# Side-chain substitutions in a minibinder against a DUF4936 domain-containing protein

The target, a DUF4936 domain-containing protein from Rhodocyclales: MAISETGRIHYFIYYRIRAGVDRDDAHANVRAMQAAIAARTRVAGRLMERRGDDATWMEIYESVADPAAFEATLNAETEAHRLADLIEPGSARHLERFVECA

The starting binder, 90 residues long: HVHFAPPENMTGQEFRETLAYSRALLARIQRGNEEVGYVPASFLDQVEQRLDLAEREGSKELVYRALELLLFYNDMVEIEQEEQARRANQ

The site lies mostly on the target's β-strands, where F12, Y14, M48, M58 and F98 offer a largely hydrophobic surface. The target's charged residues here include R46 and E96 on the strands and R50 and R51 in a loop. The binder meets this surface mainly with helices 2 and 3. Both chains have an arginine at position 50.

All structures and changes in binding described here are computational predictions, unconfirmed by measurement. Each round starts from the parent sequence, meaning the best design so far, and is judged against it.

## 1. R65→W

If we introduce R65→W, should we expect the binder to improve? No, expect a decline, so the parent sequence stays.

Binder R65, on helix 3, forms a salt bridge with target E96. Tryptophan replaces a flexible, positive side chain with a bulky, neutral ring, and the variant cannot be placed reliably on the target. Losing the charge pair is a plausible cause.

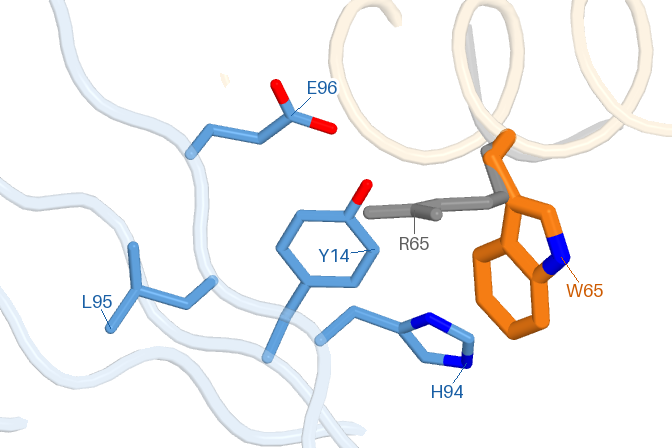
R65→W near target Y14, H94, L95 and E96, with the old side chain in gray, the new one in orange and target residues in blue. Each close-up shows one of several predicted models, with close polar atoms joined by dashes; some don't hold up in repeat predictions, and the text doesn't count them.

## 2. A66→M

Is the A66→M variant worth synthesizing if the goal is tighter binding? Yes, it is predicted to bind far better, and it becomes the parent sequence.

Binder A66, on helix 3, has no lasting contact with the target, and methionine only grazes target E96. Nearby, binder L69 shifts from target Y14 to F12, while binder F72 picks up Y14. The longer side chain may help the helix settle against the strands, but its own slight contact does not explain so large a gain.

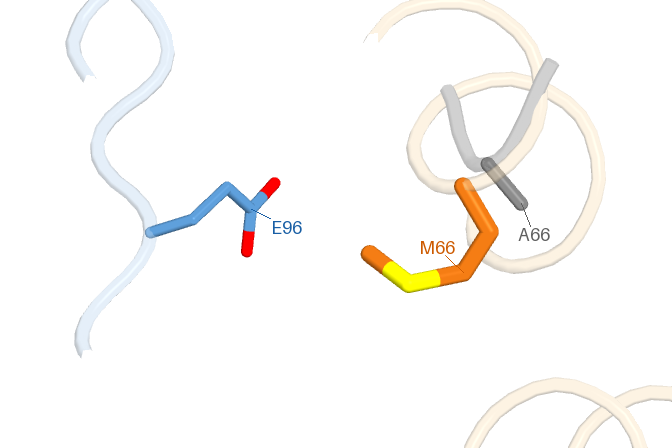
A66→M beside target E96.

## 3. M66→K and E68→R

How do M66→K and E68→R together affect recognition of the target? Predicted recognition suffers badly, and neither substitution is kept.

In the parent sequence, M66 brushes target E96 and E68 rests against target Y14. The variant has no dependable bound model. Both substitutions make this stretch of helix 3 more positive, which might seem to suit target E96 but may disturb the local packing. Their separate effects are unknown.

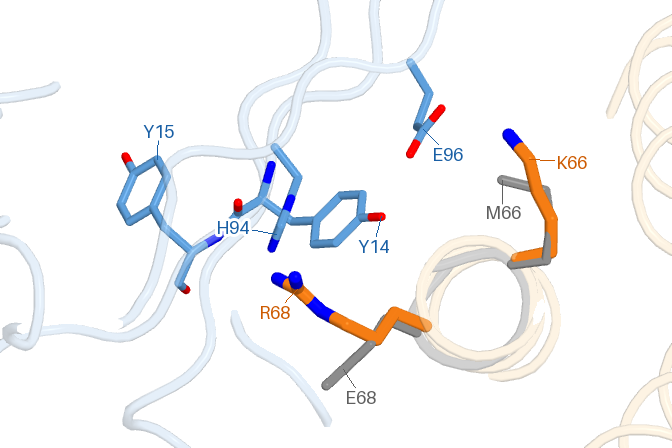
M66→K and E68→R laid onto the earlier design's pose, with target Y14, Y15, H94 and E96.

## 4. Q46→V and D75→W

What, is the predicted effect of Q46→V with D75→W on binding? Negative. The drop is large, and the parent sequence stands.

Binder Q46, on helix 2, lies against target F98 and hydrogen-bonds to the backbone of target V99. Binder D75, on helix 3, forms a salt bridge with target R50 and a hydrogen bond to the backbone of target R51. Valine has no polar side-chain group and tryptophan no charge, so two polar anchors may be lost at once. No trustworthy pose emerges to show which matters more.

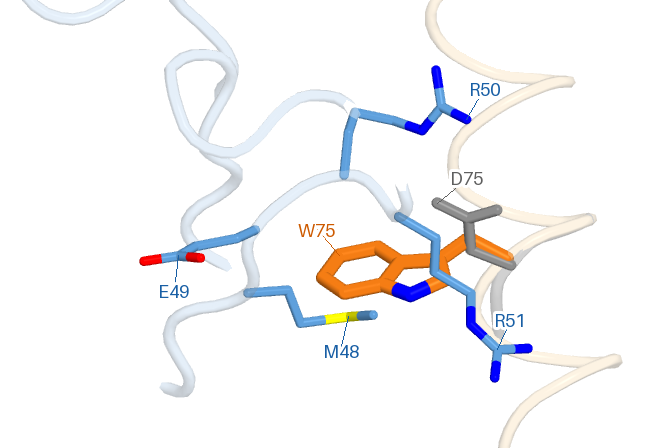
D75→W with target M48, E49, R50 and R51.

## 5. E82→W

True or false: with E82→W, the binder no longer binds as well as the parent sequence? True, it is predicted to bind much less well, and the substitution is dropped.

Binder E82, late in helix 3, pairs its charge with target R51. Tryptophan finds no stable partner, and binder F72 also loses touch with target Y14. This suggests that negative charge serves better than a large ring beside the target's arginine loop.

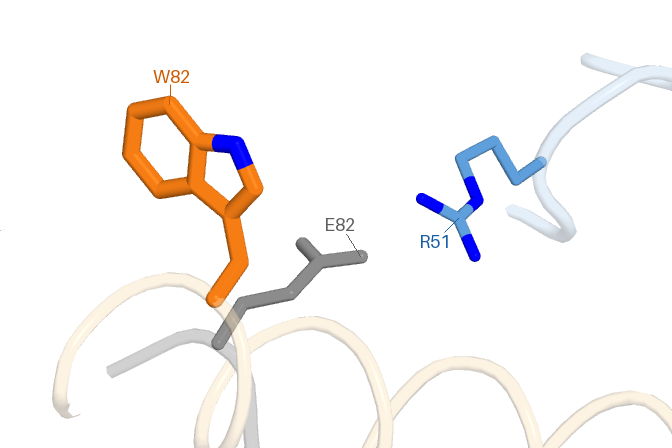
E82→W beside target R51.

## 6. F43→W and R50→H

If we introduce F43→W and R50→H, should we expect the binder to improve? No, expect no meaningful change. The parent sequence is retained.

Both positions are on helix 2. Binder W43 keeps the phenylalanine's contacts with target H10 and F12 but trades F98 and E100 for I60 and E62. Binder H50 still meets target F98, without the arginine's salt bridge to E96 or hydrogen bond to the R97 backbone. Binder M66 also reaches target F98. New packing may offset the lost polar bonds, though neither substitution is tested alone.

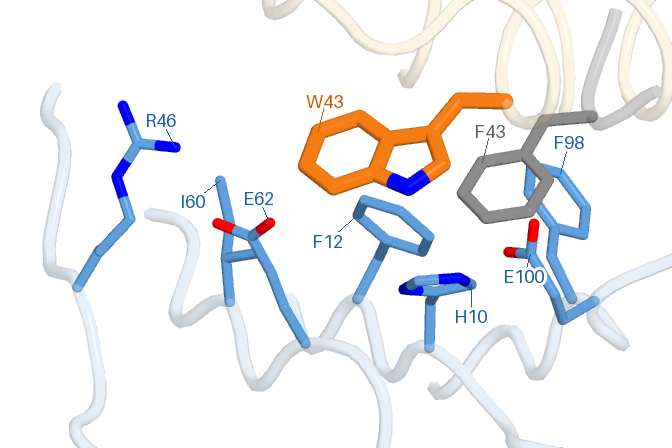
F43→W among target H10, F12, R46, I60, E62, F98 and E100.

## 7. L69→A

Is L69→A worth making for tighter binding? No, it is expected to bind far worse, so leucine stays.

Binder L69 reaches from helix 3 to target F12, E96 and F98, in the middle of the site. With alanine, the modelled placement of the binder becomes uncertain. A methyl group is probably too short to fill the space against those aromatic rings.

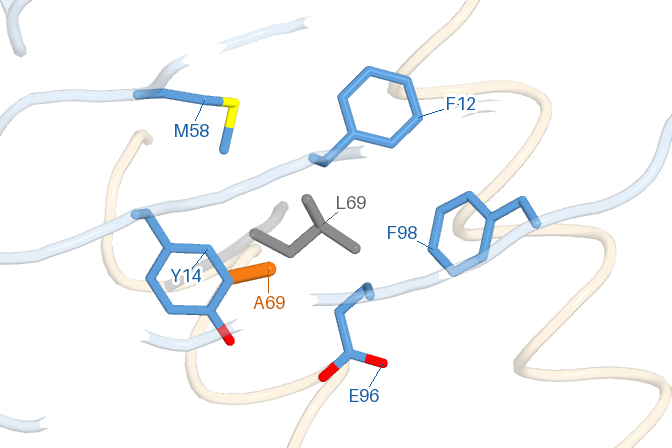
L69→A with target F12, Y14, M58, E96 and F98.

## 8. R28→E

What does R28→E do to the binder's recognition of the target? Predicted recognition looks essentially the same, and the parent sequence is unchanged.

Binder position 28 is on helix 1, where neither arginine nor glutamate holds a contact with the target. Binder R65 gains a hydrogen bond to the backbone of target L95, without evident benefit. The charge reversal is probably tolerated because it lies away from the interface.

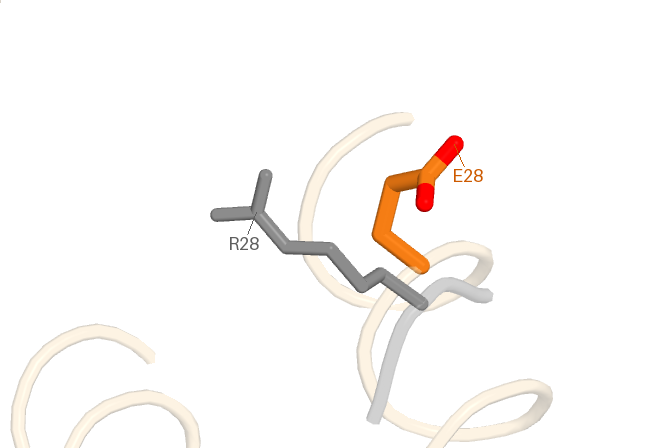
R28→E, with no target residue close enough to be drawn.

## 9. Y73→F

How is Y73→F expected to affect binding? Positively. This variant becomes the parent sequence.

Binder Y73, on helix 3, leans on target F12. Phenylalanine keeps that contact and adds target F98. The two side chains differ only by a hydroxyl, which is costly to bury without a partner, so the plain ring may fit this nonpolar patch better.

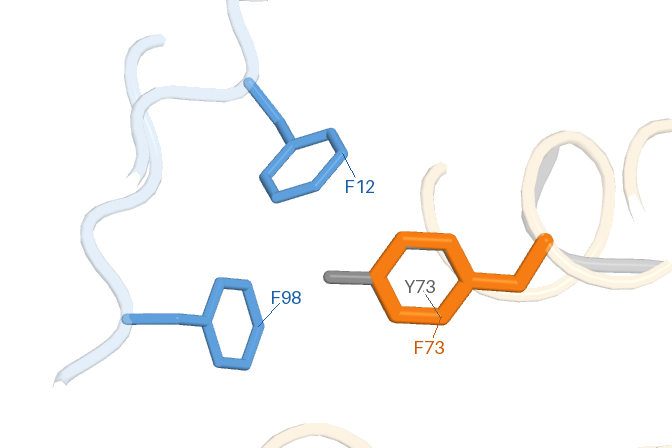
Y73→F with target F12 and F98.

## 10. R65→L and L71→W

True or false: R65→L with L71→W leaves the binder weaker than the parent sequence? True, predicted binding declines, and both are set aside.

On helix 3, binder L65 keeps its backbone hydrogen bond to target Y14 and touches H94, but gives up the salt bridge to E96. Binder W71 lies against target R50 as leucine does, while binder D75 loses its salt bridge to that arginine. Gains elsewhere, including a bridge from binder R50 to target E96, do not compensate. The result fits round 1 in suggesting that charge matters at position 65, although W71 may share the blame.

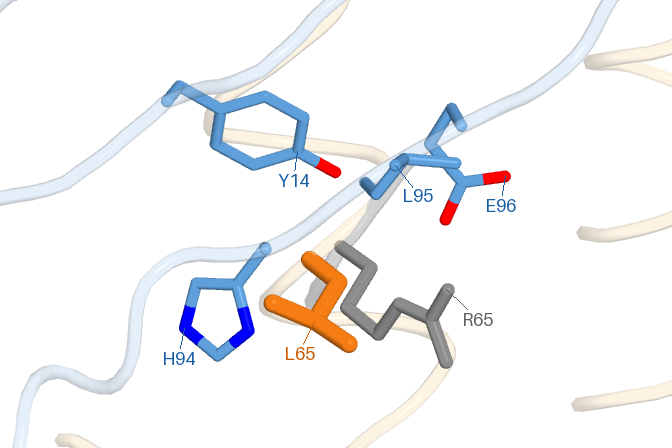
R65→L with target Y14, H94, L95 and E96.

## 11. H1→S

Should we expect an improvement from H1→S? No, expect much the same binding. The substitution is not carried forward.

The binder's first residue sits in a loop and has no persistent contact with the target as either histidine or serine. There appears to be little here to gain or lose.

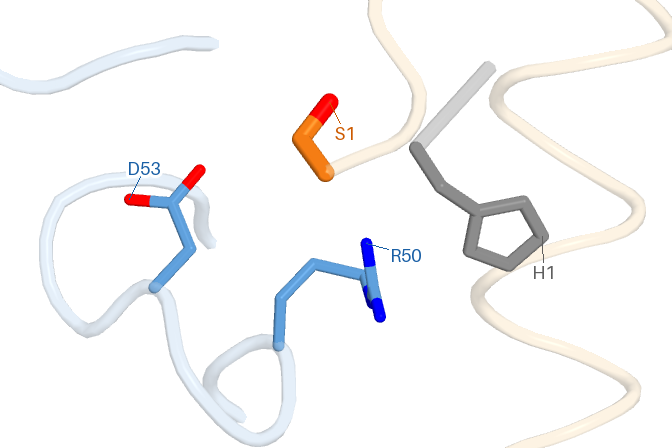
H1→S, with the old binder laid onto the new pose and target R50 and D53 drawn.

## 12. R50→M

Is a binder with R50→M worth synthesizing for higher affinity? No, its predicted binding is far worse, and arginine remains.

In this parent sequence, binder R50 extends from helix 2 to lie against target F98 and hydrogen-bond to the backbone of target R97. Methionine holds neither contact. Histidine in round 6 also lacks the hydrogen bond but stays against F98, so losing both may be what hurts. That comparison is tentative, because the histidine comes paired with F43→W.

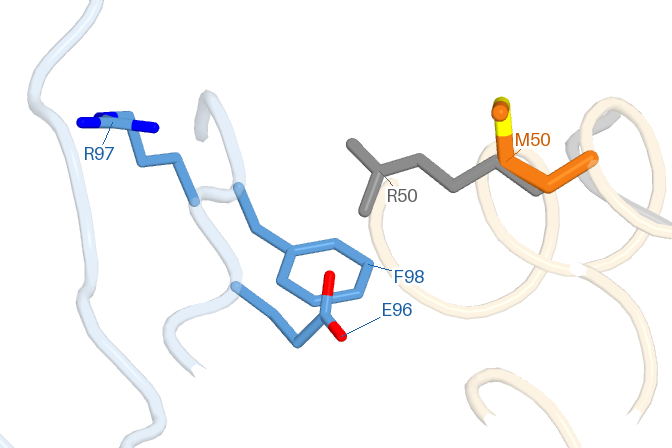
Binder R50→M with target E96, R97 and F98.

## 13. Y38→V and F43→V

How well does the binder recognise the target with Y38→V and F43→V? Predicted recognition improves, and both substitutions enter the parent sequence.

Binder Y38, in a loop, hydrogen-bonds to target R46, whereas V38 has no regular partner on the target. On helix 2, V43 meets target H10, F12 and F98 just as the larger phenylalanine does. Binder R50 regains its salt bridge to target E96, and binder F73 loses contact with target F98. Smaller side chains may let helix 2 seat better, but the contacts do not clearly explain the gain, and neither valine can be credited alone.

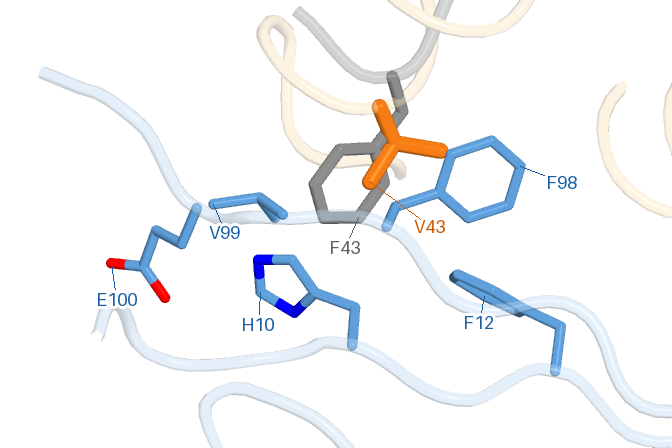
F43→V with target H10, F12, F98, V99 and E100.

## 14. V43→M and I79→W

What is the predicted effect of V43→M with I79→W on binding? Negative. The loss is large, and neither is adopted.

Binder M43 touches the same target residues as valine. On helix 3, W79 keeps the isoleucine's contact with target R51 and adds M48. Elsewhere, binder Q46 loses its packing against target V99, binder M76 parts from target I60, and binder R50 loses its bridge to target E96. Extra bulk at either position may lever the helices out of place.

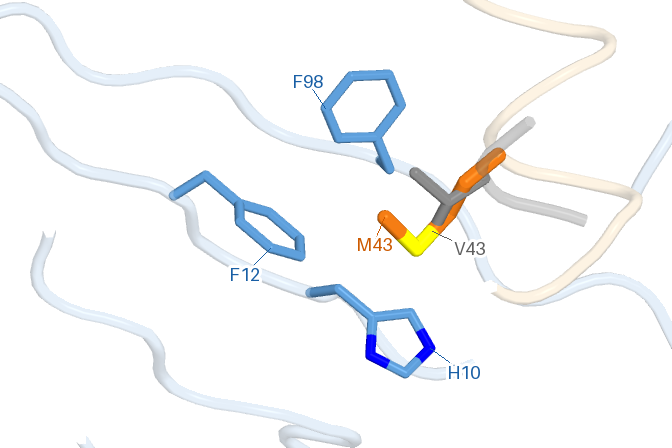
V43→M with target H10, F12 and F98.

## 15. E78→D

True or false: with E78→D, the binder falls short of the parent sequence? False, it is predicted to bind about as well. With no clear gain, glutamate is kept.

Binder E78, on helix 3, forms a salt bridge with target R51. Aspartate has the same charge but is one methylene shorter and only just reaches the arginine. This bridge seems dispensable, perhaps because binder D75 and E82 also engage R51.

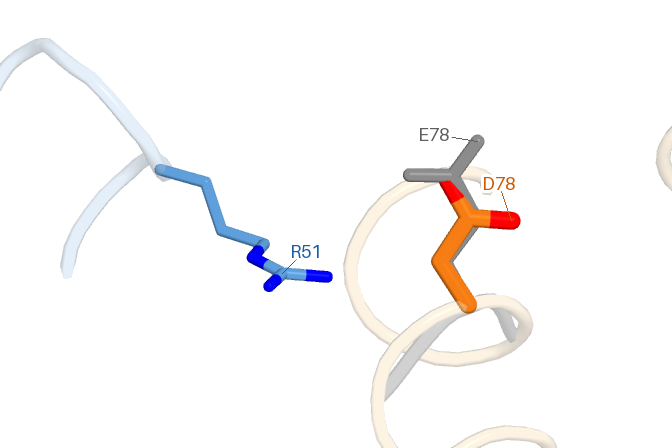
E78→D beside target R51.

## 16. D75→W

If we introduce D75→W alone, should we expect the binder to improve? No, expect a steep decline. The parent sequence stays as it is.

Binder W75 lies against target R50 and R51 and hydrogen-bonds to the backbone of E49, but lacks the aspartate's salt bridge to R50 and bond to the R51 backbone. Binder F72 also loses target Y14, and binder I79 loses target R51. A compact acid appears to suit this loop much better than a large ring. D75→W could therefore account for round 4 by itself, leaving the effect of Q46→V unknown.

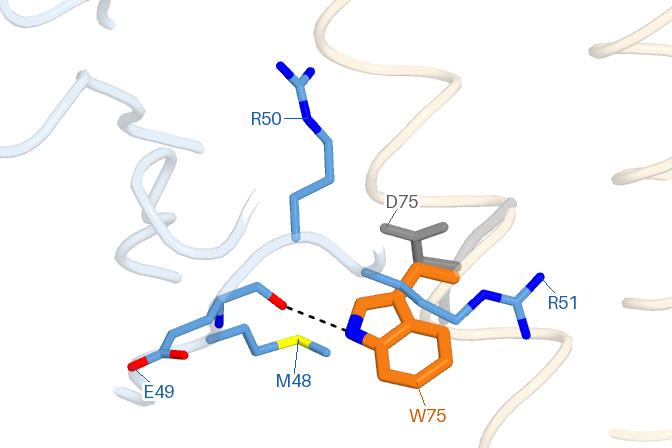
D75→W with target M48, E49, R50 and R51.

## The final design and what the target wants

The best design in the series comes from round 13. It carries Y38→V, F43→V, A66→M and Y73→F, has a confidently modelled interface, and is predicted to bind far better than the start.

Its sequence: HVHFAPPENMTGQEFRETLAYSRALLARIQRGNEEVGVVPASVLDQVEQRLDLAEREGSKELVYRMLELLLFFNDMVEIEQEEQARRANQ

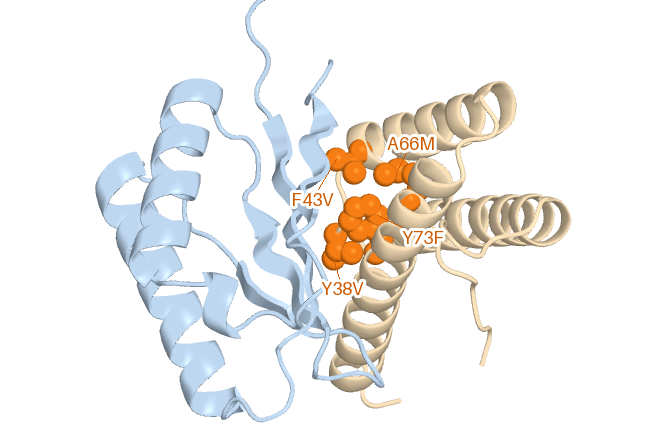
The whole final complex, with the target in pale blue, the binder in pale orange and side chains that differ from the start as orange spheres.

The predictions favor a hydrophobic center on helix 3. Binder L69 and F73 cover target F12, with L69 also reaching F98, while binder F72 and M76 cover the surface around target M48, M58 and I60. Phenylalanine is preferred to tyrosine at 73, and methionine is strongly preferred to alanine at 66 despite little direct contact. On helix 2, binder V43, Q46 and V47 gather around target F98. Valines at 38 and 43 are favored as a pair.

Around that center, the predictions favor complementary charges: binder R50 and R65 facing target E96, and binder D75 and E82 facing target R50 and R51. Binder positions 1, 28 and 78 tolerate the substitutions tried. The predictions argue against trimming L69 to alanine, putting methionine at 50, or replacing the charged residues at 65, 75 or 82 with tryptophan. They also disfavor adding positive charge at 66 and 68 together, or bulk at 43 and 79 together.